# An antibody Fv against a recombinase catalytic domain

The surface this antibody covers centres on a hydrophobic beta strand, flanked by helices that carry both nonpolar and charged side chains. It belongs to a resolvase/invertase-type recombinase catalytic domain-containing protein from Eubacteriales. All structures and binding outcomes here come from computation, and none is measured.

Target sequence: MVVAGRINKLAFYCRMNHRNRDYTQFIPEVSQTLDKRFGKGNWEMQMFYEIASGVDPARKEFNRLKMEMRAGKFDAVIIITA

Starting Fv: VH: QVQLVQSGAEVKKPGSSVKVSCKASGGSLEEPPVSWVRQAPGQGLEWMGWISTFLDTTNYAQKFQGRVIITADESSNTAYMELNSLKSEDTAVYYCAKASYLVLYDPLGPHVTALDIWGQGTMVTVSS VL: DIVLTQTPLSLPVSLGDQASISCRSSQSLVNIDGDTMLHWYLQKPGQSPKLLIYKVSNRFSGVPDRFSGSGSGTDFTLKISRVEAEDLGVYFCSQGVHSARYTFGAGTKLELK

Computed backbone of the complex, before any changes:
Amino acid sequence: MVVAGRINKLAFYCRMNHRNRDYTQFIPEVSQTLDKRFGKGNWEMQMFYEIASGVDPARKEFNRLKMEMRAGKFDAVIIITA
Amino acid sequence: QVQLVQSGAEVKKPGSSVKVSCKASGGSLEEPPVSWVRQAPGQGLEWMGWISTFLDTTNYAQKFQGRVIITADESSNTAYMELNSLKSEDTAVYYCAKASYLVLYDPLGPHVTALDIWGQGTMVTVSS
Amino acid sequence: DIVLTQTPLSLPVSLGDQASISCRSSQSLVNIDGDTMLHWYLQKPGQSPKLLIYKVSNRFSGVPDRFSGSGSGTDFTLKISRVEAEDLGVYFCSQGVHSARYTFGAGTKLELK
Repeated sequence: MVVAGRINKLAFYCRMNHRNRDYTQFIPEVSQTLDKRFGKGNWEMQMFYEIASGVDPARKEFNRLKMEMRAGKFDAVIIITA
Repeated sequence: QVQLVQSGAEVKKPGSSVKVSCKASGGSLEEPPVSWVRQAPGQGLEWMGWISTFLDTTNYAQKFQGRVIITADESSNTAYMELNSLKSEDTAVYYCAKASYLVLYDPLGPHVTALDIWGQGTMVTVSS
Repeated sequence: DIVLTQTPLSLPVSLGDQASISCRSSQSLVNIDGDTMLHWYLQKPGQSPKLLIYKVSNRFSGVPDRFSGSGSGTDFTLKISRVEAEDLGVYFCSQGVHSARYTFGAGTKLELK
């Protein structure tokens, strides 16, 4: 639930398992989603990006995101895997 | 691009259990959540539950709570649906399905749009 | 649970006809963002369901423009402007507005007269 007058702390995670290496192609869609959900100007986003197989146990950014989420750092998490 | 390939048809006796597999190829099962949906012959679609490997949690339809167990094995990129205490009315085609690539998680749960990636289905027949 | 009621359950047509299918929801399908989370699928004989329309009126990739969706509140309609043979099958409306807990309408069988 959005808290009025508060900046929502959000995480964006993008994992790609092949050579489409430019996560910025998703930024317009992600921003639109966040604006609709939280309101324009009411959120800030920390990026978690990696190129790794979804079955790779050494997915460092994914594991870091899970740790930080469990520590309560984020109000919401957006995940894109392609 | 992502494809979901399910295990083959099964014939089961009442009272037994079935475990259907759903393996992703061309991409990852990781997220968004994987749902299981069944369809009895000549009938409609019935959502059974989902698993999110990101949240390490499951969510089950009330009708199947206590009888269904949905799991995932990340190392093999495979999800599983196990249905226990089978009855003849459990005869159905079982599908795994997921939304493509985007999910938002907040305290109210996962937010996805529609299920646009479906497995080919697994026929499970329960007969004496 | 949110109940979706489809009418008619069977819709006989001739090729080239316009077809119209209704879906009524027991509750609002509007999520916190103001999006209405009503979707339409087609299941052809012997195949898995395929997504046609998401969020009331958005055609999924590759879906012909003869398919259109409309509606608001709890009343939704799928229209096919000129039915082709490849359009025959069973149409389902669906929602998953709360925590991706999906429900489906009972289906409408689009079949030749």

Numbering is sequential along each chain and follows no antibody scheme. Binder residues are marked heavy or light, and all others are the target's. Heavy CDR-H3 pairs with the strand from Val77 to Thr81, CDR-H2 meets the helix around Phe62, and light CDR-L1 lies beside Lys36 and Arg37. Each variant is made from, and compared with, the working design, the best one so far.

## CDR-H3 and the Arg37 flank

Heavy D106E lengthens the CDR-H3 aspartate that forms a salt bridge with Arg37. The variant is predicted to bind far less avidly than the working design. It yields no reliable bound structure. Since the charge is unchanged, reach or shape probably matters here.

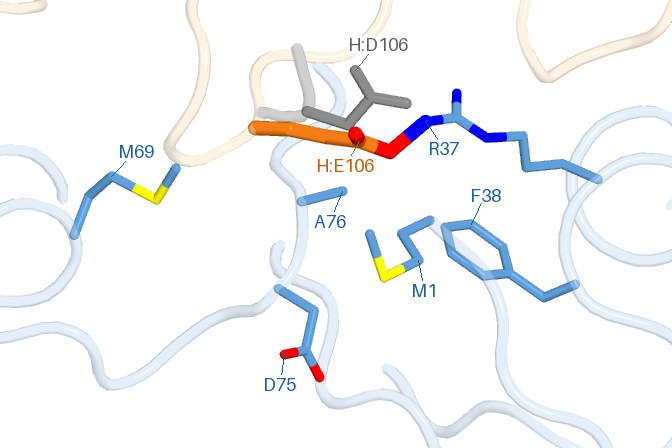
Heavy D106E, with the old side chain gray, the new one orange and target residues, including Arg37, Phe38 and Asp75, blue. Throughout, dashed lines are the polar contacts of just the one model drawn; the discussion ignores those that don't recur across predictions.

Heavy V103F enlarges a valine that touches Ile79 and pairs with its backbone. This change should make binding weaker, according to the prediction. The phenylalanine keeps both interactions and contacts appear elsewhere, but heavy Tyr101 loses its contact with Phe26 and its hydrogen bond to Glu29. The ring may fit only by disturbing its neighbours.

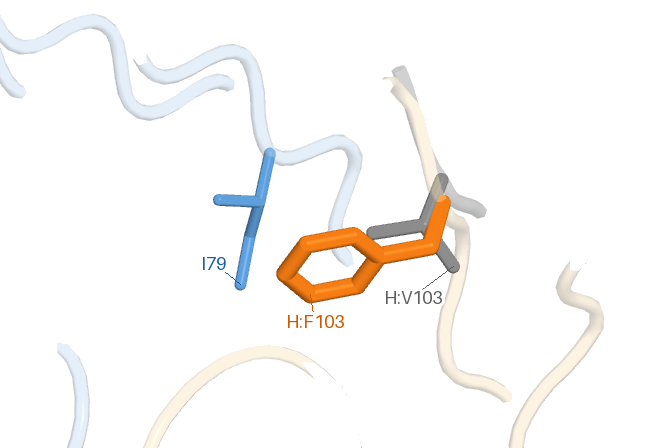
Heavy V103F beside target Ile79.

Heavy P107D replaces a CDR-H3 proline that only grazes Asp75. Against the target, the variant shows essentially no change in computed affinity. The aspartate hydrogen-bonds to the backbone of Met1, which may do little more than replace a bond to water.

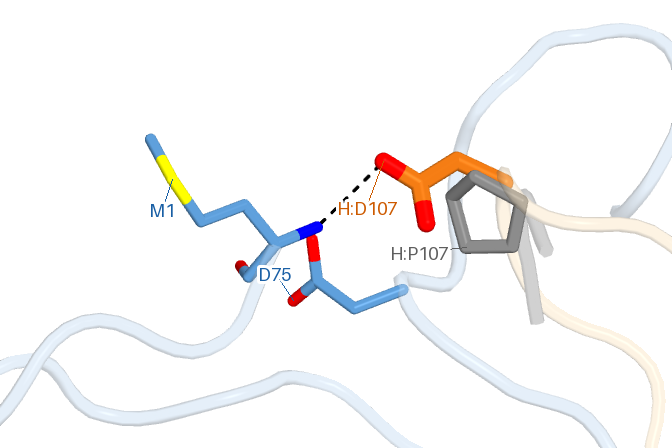
Heavy P107D with target Met1 and Asp75.

Light D33Q removes the charge from a CDR-L1 residue resting against Lys36 and Arg37. This binder is a comparable predicted hit to the working design. The glutamine touches only Arg37, and some CDR-H3 contact with Glu29 and Ile79 fades. The charge here seems dispensable, but neither this change nor the previous one is kept.

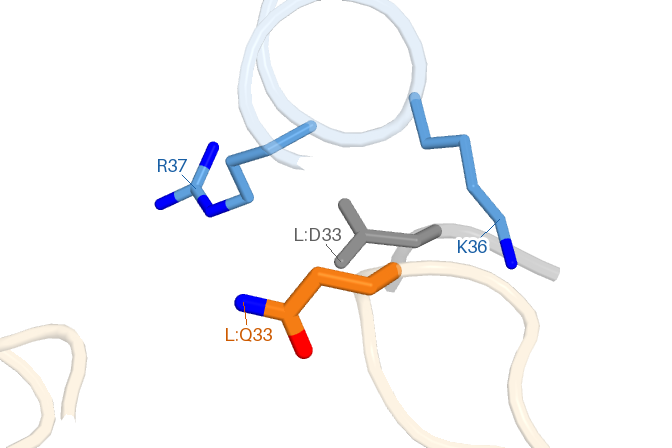
Light D33Q with target Lys36 and Arg37.

## The strand and the neighbouring helix

Heavy E31I and Y105R come together. In CDR-H1, heavy Glu31 touches Ile79 and makes a backbone hydrogen bond with Thr81, while heavy Tyr105 pairs with the Val77 backbone and leans on Ile79. The changes make predicted binding much weaker. No dependable complex emerges. Arginine may suit this nonpolar strand poorly, though either change could be responsible.

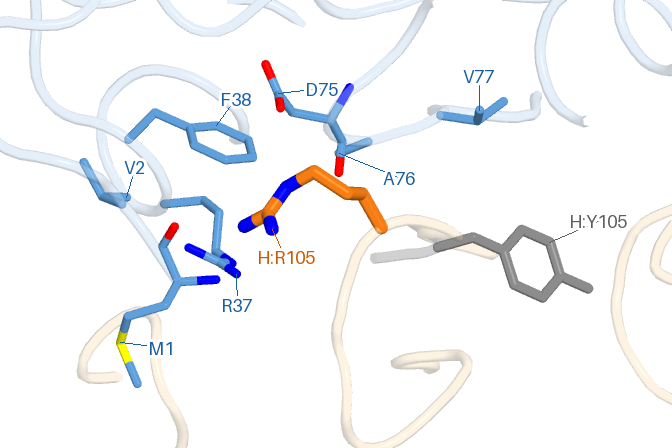
Heavy Y105R, laid onto the earlier design's pose, near target Asp75, Ala76 and Val77.

Heavy Y105L and D106W replace that same tyrosine and the aspartate bridging to Arg37. The variant is expected to bind far less avidly than the working design. Its placement is uncertain. Tryptophan cannot form the salt bridge, and D106E already suggests a demanding position, but the leucine's share is unknown.

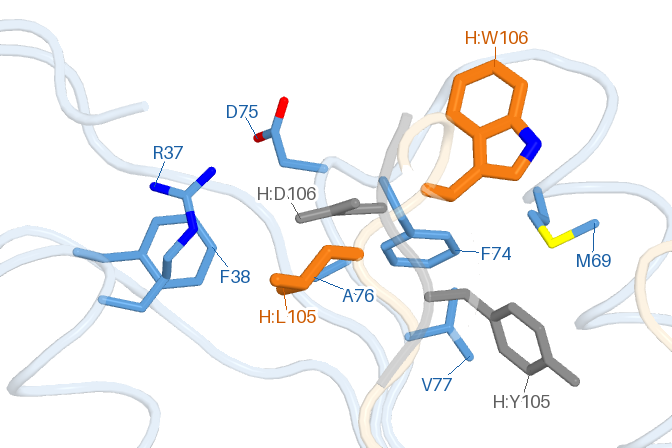
Heavy Y105L and D106W among target Arg37, Phe38, Met69 and Val77.

Heavy F54N puts a small amide in place of the CDR-H2 ring nestled among Phe62, Leu65, Lys66, Met69, Val77 and Ile79. Adding it is predicted to make binding much weaker. No convincing pose results, plausibly because asparagine can neither fill this largely hydrophobic pocket nor satisfy its polar groups there.

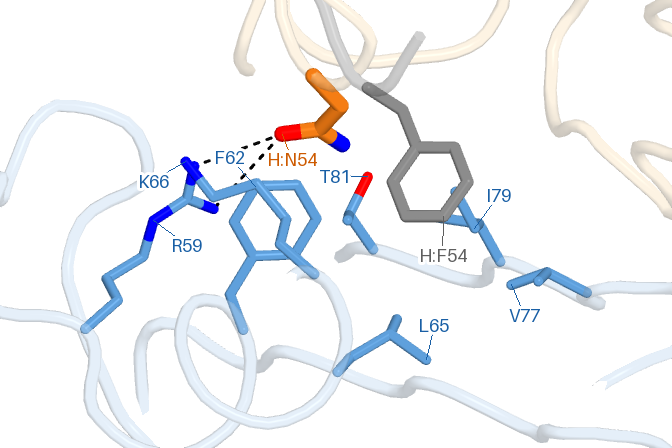
Heavy F54N with target Phe62, Leu65, Lys66, Val77 and Ile79.

## CDR-H1 and the target's loop

Heavy P32N exchanges a proline that has no persistent contact with the target. The computed result is a gain in affinity, and the change joins the working design. The asparagine has no lasting contact either, so contacts do not explain the gain. Releasing proline's backbone constraint may help the loop settle.

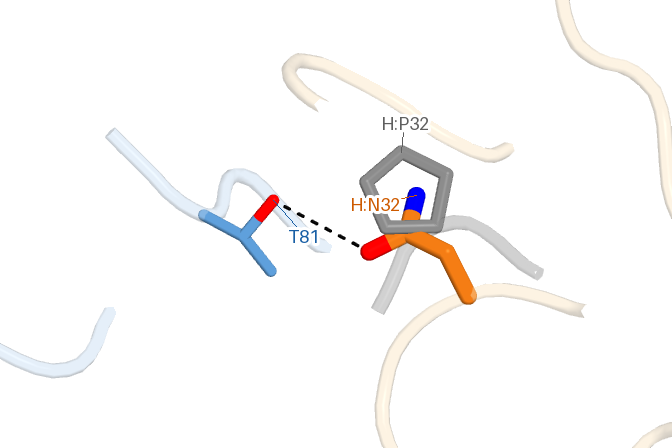
Heavy P32N with target Thr81.

Heavy S28R and E30P alter the same loop. The serine lies against Gly54 and hydrogen-bonds to its backbone, while the glutamate forms a salt bridge with Arg59 and touches Phe62. Together they make modelled binding much weaker. No trustworthy pose remains. Removing an acid while adding a base near Arg59 could be costly, as could stiffening the backbone, and these effects cannot be separated.

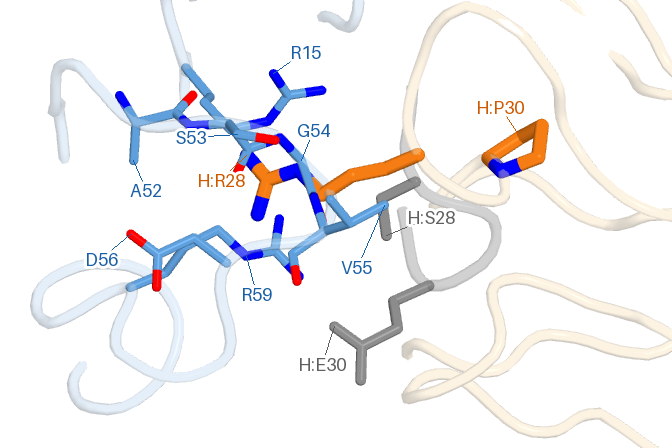
Heavy S28R and E30P, laid onto the earlier design's pose, near target Gly54, Val55 and Arg59.

## Along the paired strands

Heavy V103I adds one carbon to the valine paired with Ile79. This variant is predicted to bind far less avidly than the working design. The pairing slips by a residue: heavy Leu102 now bonds to Ile79 and heavy Leu104 to Val77, the isoleucine meets Ile78, and heavy Tyr101 loses its backbone bond to Thr81. The larger phenylalanine preserves the register and costs less, so shape appears to matter beyond size alone.

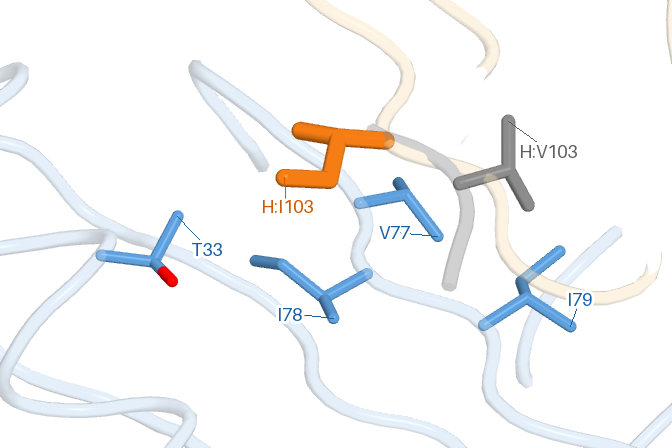
Heavy V103I with target Thr33, Val77, Ile78 and Ile79.

Heavy L102H and Y105H replace the leucine covering Ile78 and Ile80 and the tyrosine alongside Val77 and Ile79. Adding both is expected to weaken binding greatly. Heavy His105 keeps the tyrosine's contacts, but heavy His102 reaches only Ile80, and heavy Tyr101 parts from Phe26 and Glu29. Histidine may be too polar at one or both positions.

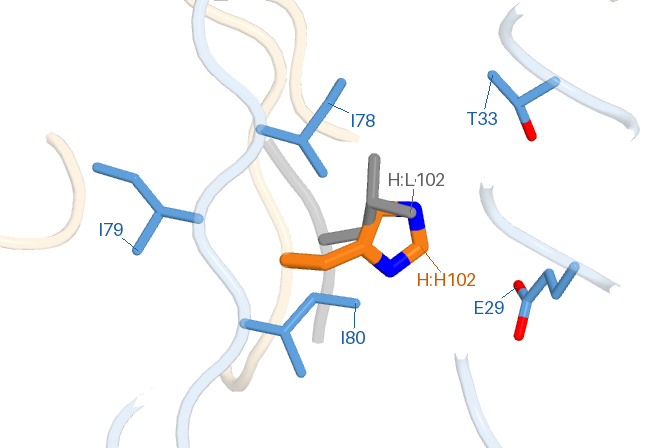
Heavy L102H with target Glu29, Ile78 and Ile80.

Heavy L104F enlarges a leucine that contacts Ile78. The calculation finds about the same affinity, and the leucine stays. The ring reaches Thr33, Leu34, Arg37, Phe38 and Ala76 as well as Ile78. There seems to be room here, yet broader contact brings no clear benefit.

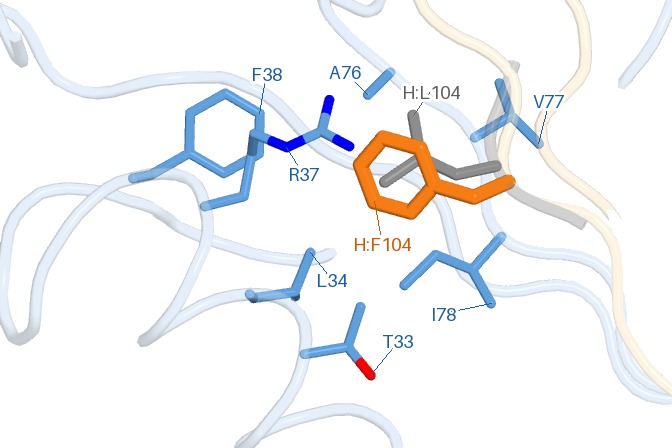
Heavy L104F among target Thr33, Leu34, Arg37, Phe38 and Ile78.

## CDR-H2 and the helical surfaces

Heavy F54V shrinks the ring in the Phe62 pocket, while heavy Y101E replaces a tyrosine that touches Phe26, Glu29 and Ile80 and hydrogen-bonds to Glu29 and the Thr81 backbone. The pair makes predicted binding much weaker. The valine reaches only Phe62 and Met69, and the glutamate sits near the similarly charged Glu29. An underfilled pocket and repulsion may both contribute.

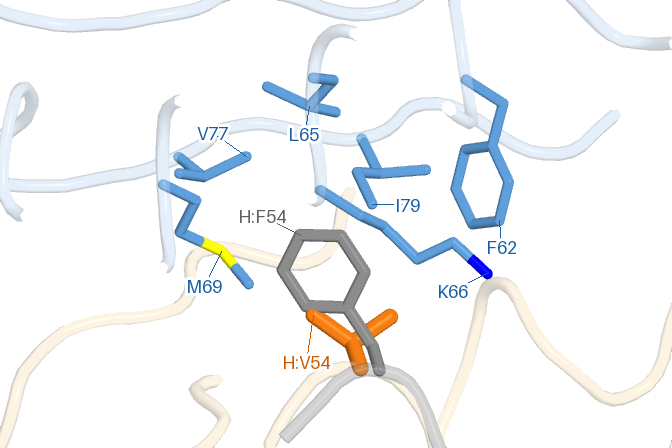
Heavy F54V with target Phe62, Leu65, Met69 and Ile79.

Heavy D56R and T57R place arginines at CDR-H2 positions with no sustained target contact. This binder is a stronger predicted hit than the working design, and both changes are carried forward. Heavy Arg56 lies against Arg70 despite their like charges, while heavy Arg57 finds no regular partner. Arginines can stack their flat ends, but the contacts neither clearly explain the gain nor assign it to one change.

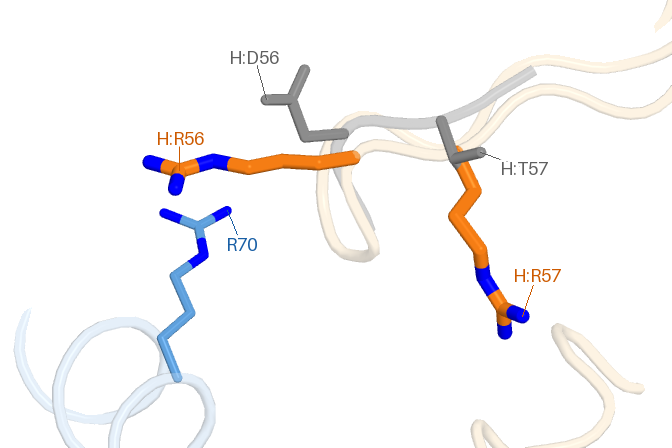
Heavy D56R and T57R with target Arg70.

Heavy F54I and R56D replace the pocket phenylalanine, whose backbone now also bonds to Arg70, and the arginine resting on Arg70. They make computed binding weaker, and neither is kept. The isoleucine retains Phe62, Lys66 and Met69 but misses Leu65, Val77 and Ile79, and the restored aspartate has no stable contact. Poorer pocket filling would fit the other replacements of heavy Phe54, although losing the arginine may also matter.

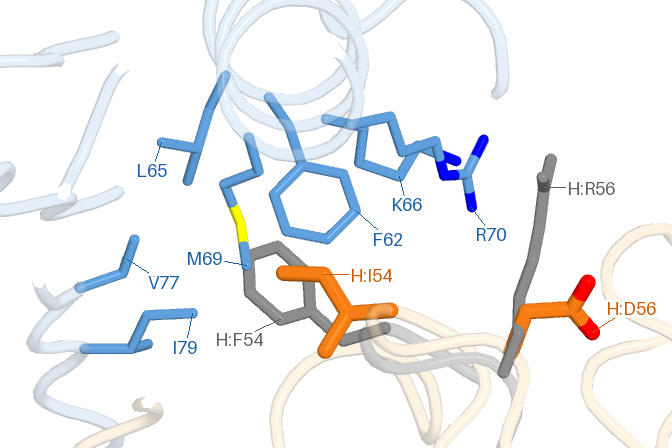
Heavy F54I and R56D with target Phe62, Lys66, Met69 and Arg70.

## The whole interface

The best design overall carries heavy P32N, D56R and T57R. It is predicted to bind far better than the starting Fv, with a confidently modelled interface.

Final Fv: VH: QVQLVQSGAEVKKPGSSVKVSCKASGGSLEENPVSWVRQAPGQGLEWMGWISTFLRRTNYAQKFQGRVIITADESSNTAYMELNSLKSEDTAVYYCAKASYLVLYDPLGPHVTALDIWGQGTMVTVSS VL: DIVLTQTPLSLPVSLGDQASISCRSSQSLVNIDGDTMLHWYLQKPGQSPKLLIYKVSNRFSGVPDRFSGSGSGTDFTLKISRVEAEDLGVYFCSQGVHSARYTFGAGTKLELK

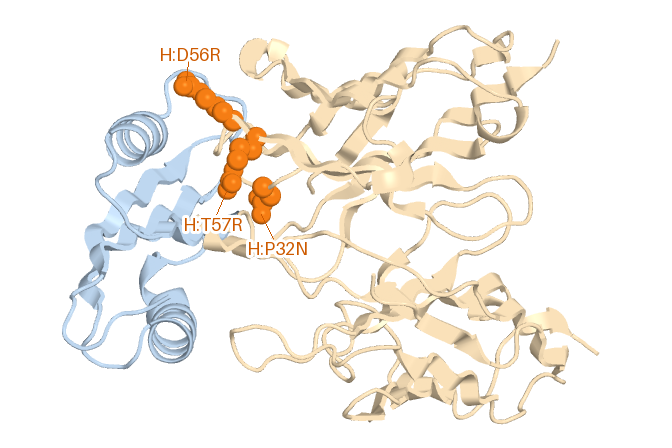
The final complex, with the target pale blue, the binder pale orange and the side chains of heavy P32N, D56R and T57R as orange spheres.

The predictions favor a CDR-H3 whose heavy Tyr101, Val103 and Tyr105 pair backbone to backbone with Thr81, Ile79 and Val77, with heavy Leu102 covering the nonpolar strand. Single changes give the clearest preferences: a compact valine at heavy 103, a short acid at heavy 106 facing Arg37, and a large hydrophobic ring at heavy 54. Around this core, they favor heavy Glu30 near Arg59, asparagine at heavy 32 and the arginine pair at heavy 56 and 57. Heavy 104, heavy 107 and light 33 tolerate the substitutions tried.

They argue against shifting the strand register or underfilling the Phe62 pocket. Less certainly, since the evidence comes from paired changes, they also disfavor more polar side chains along the strand, an acid beside Glu29 and added positive charge near Arg59.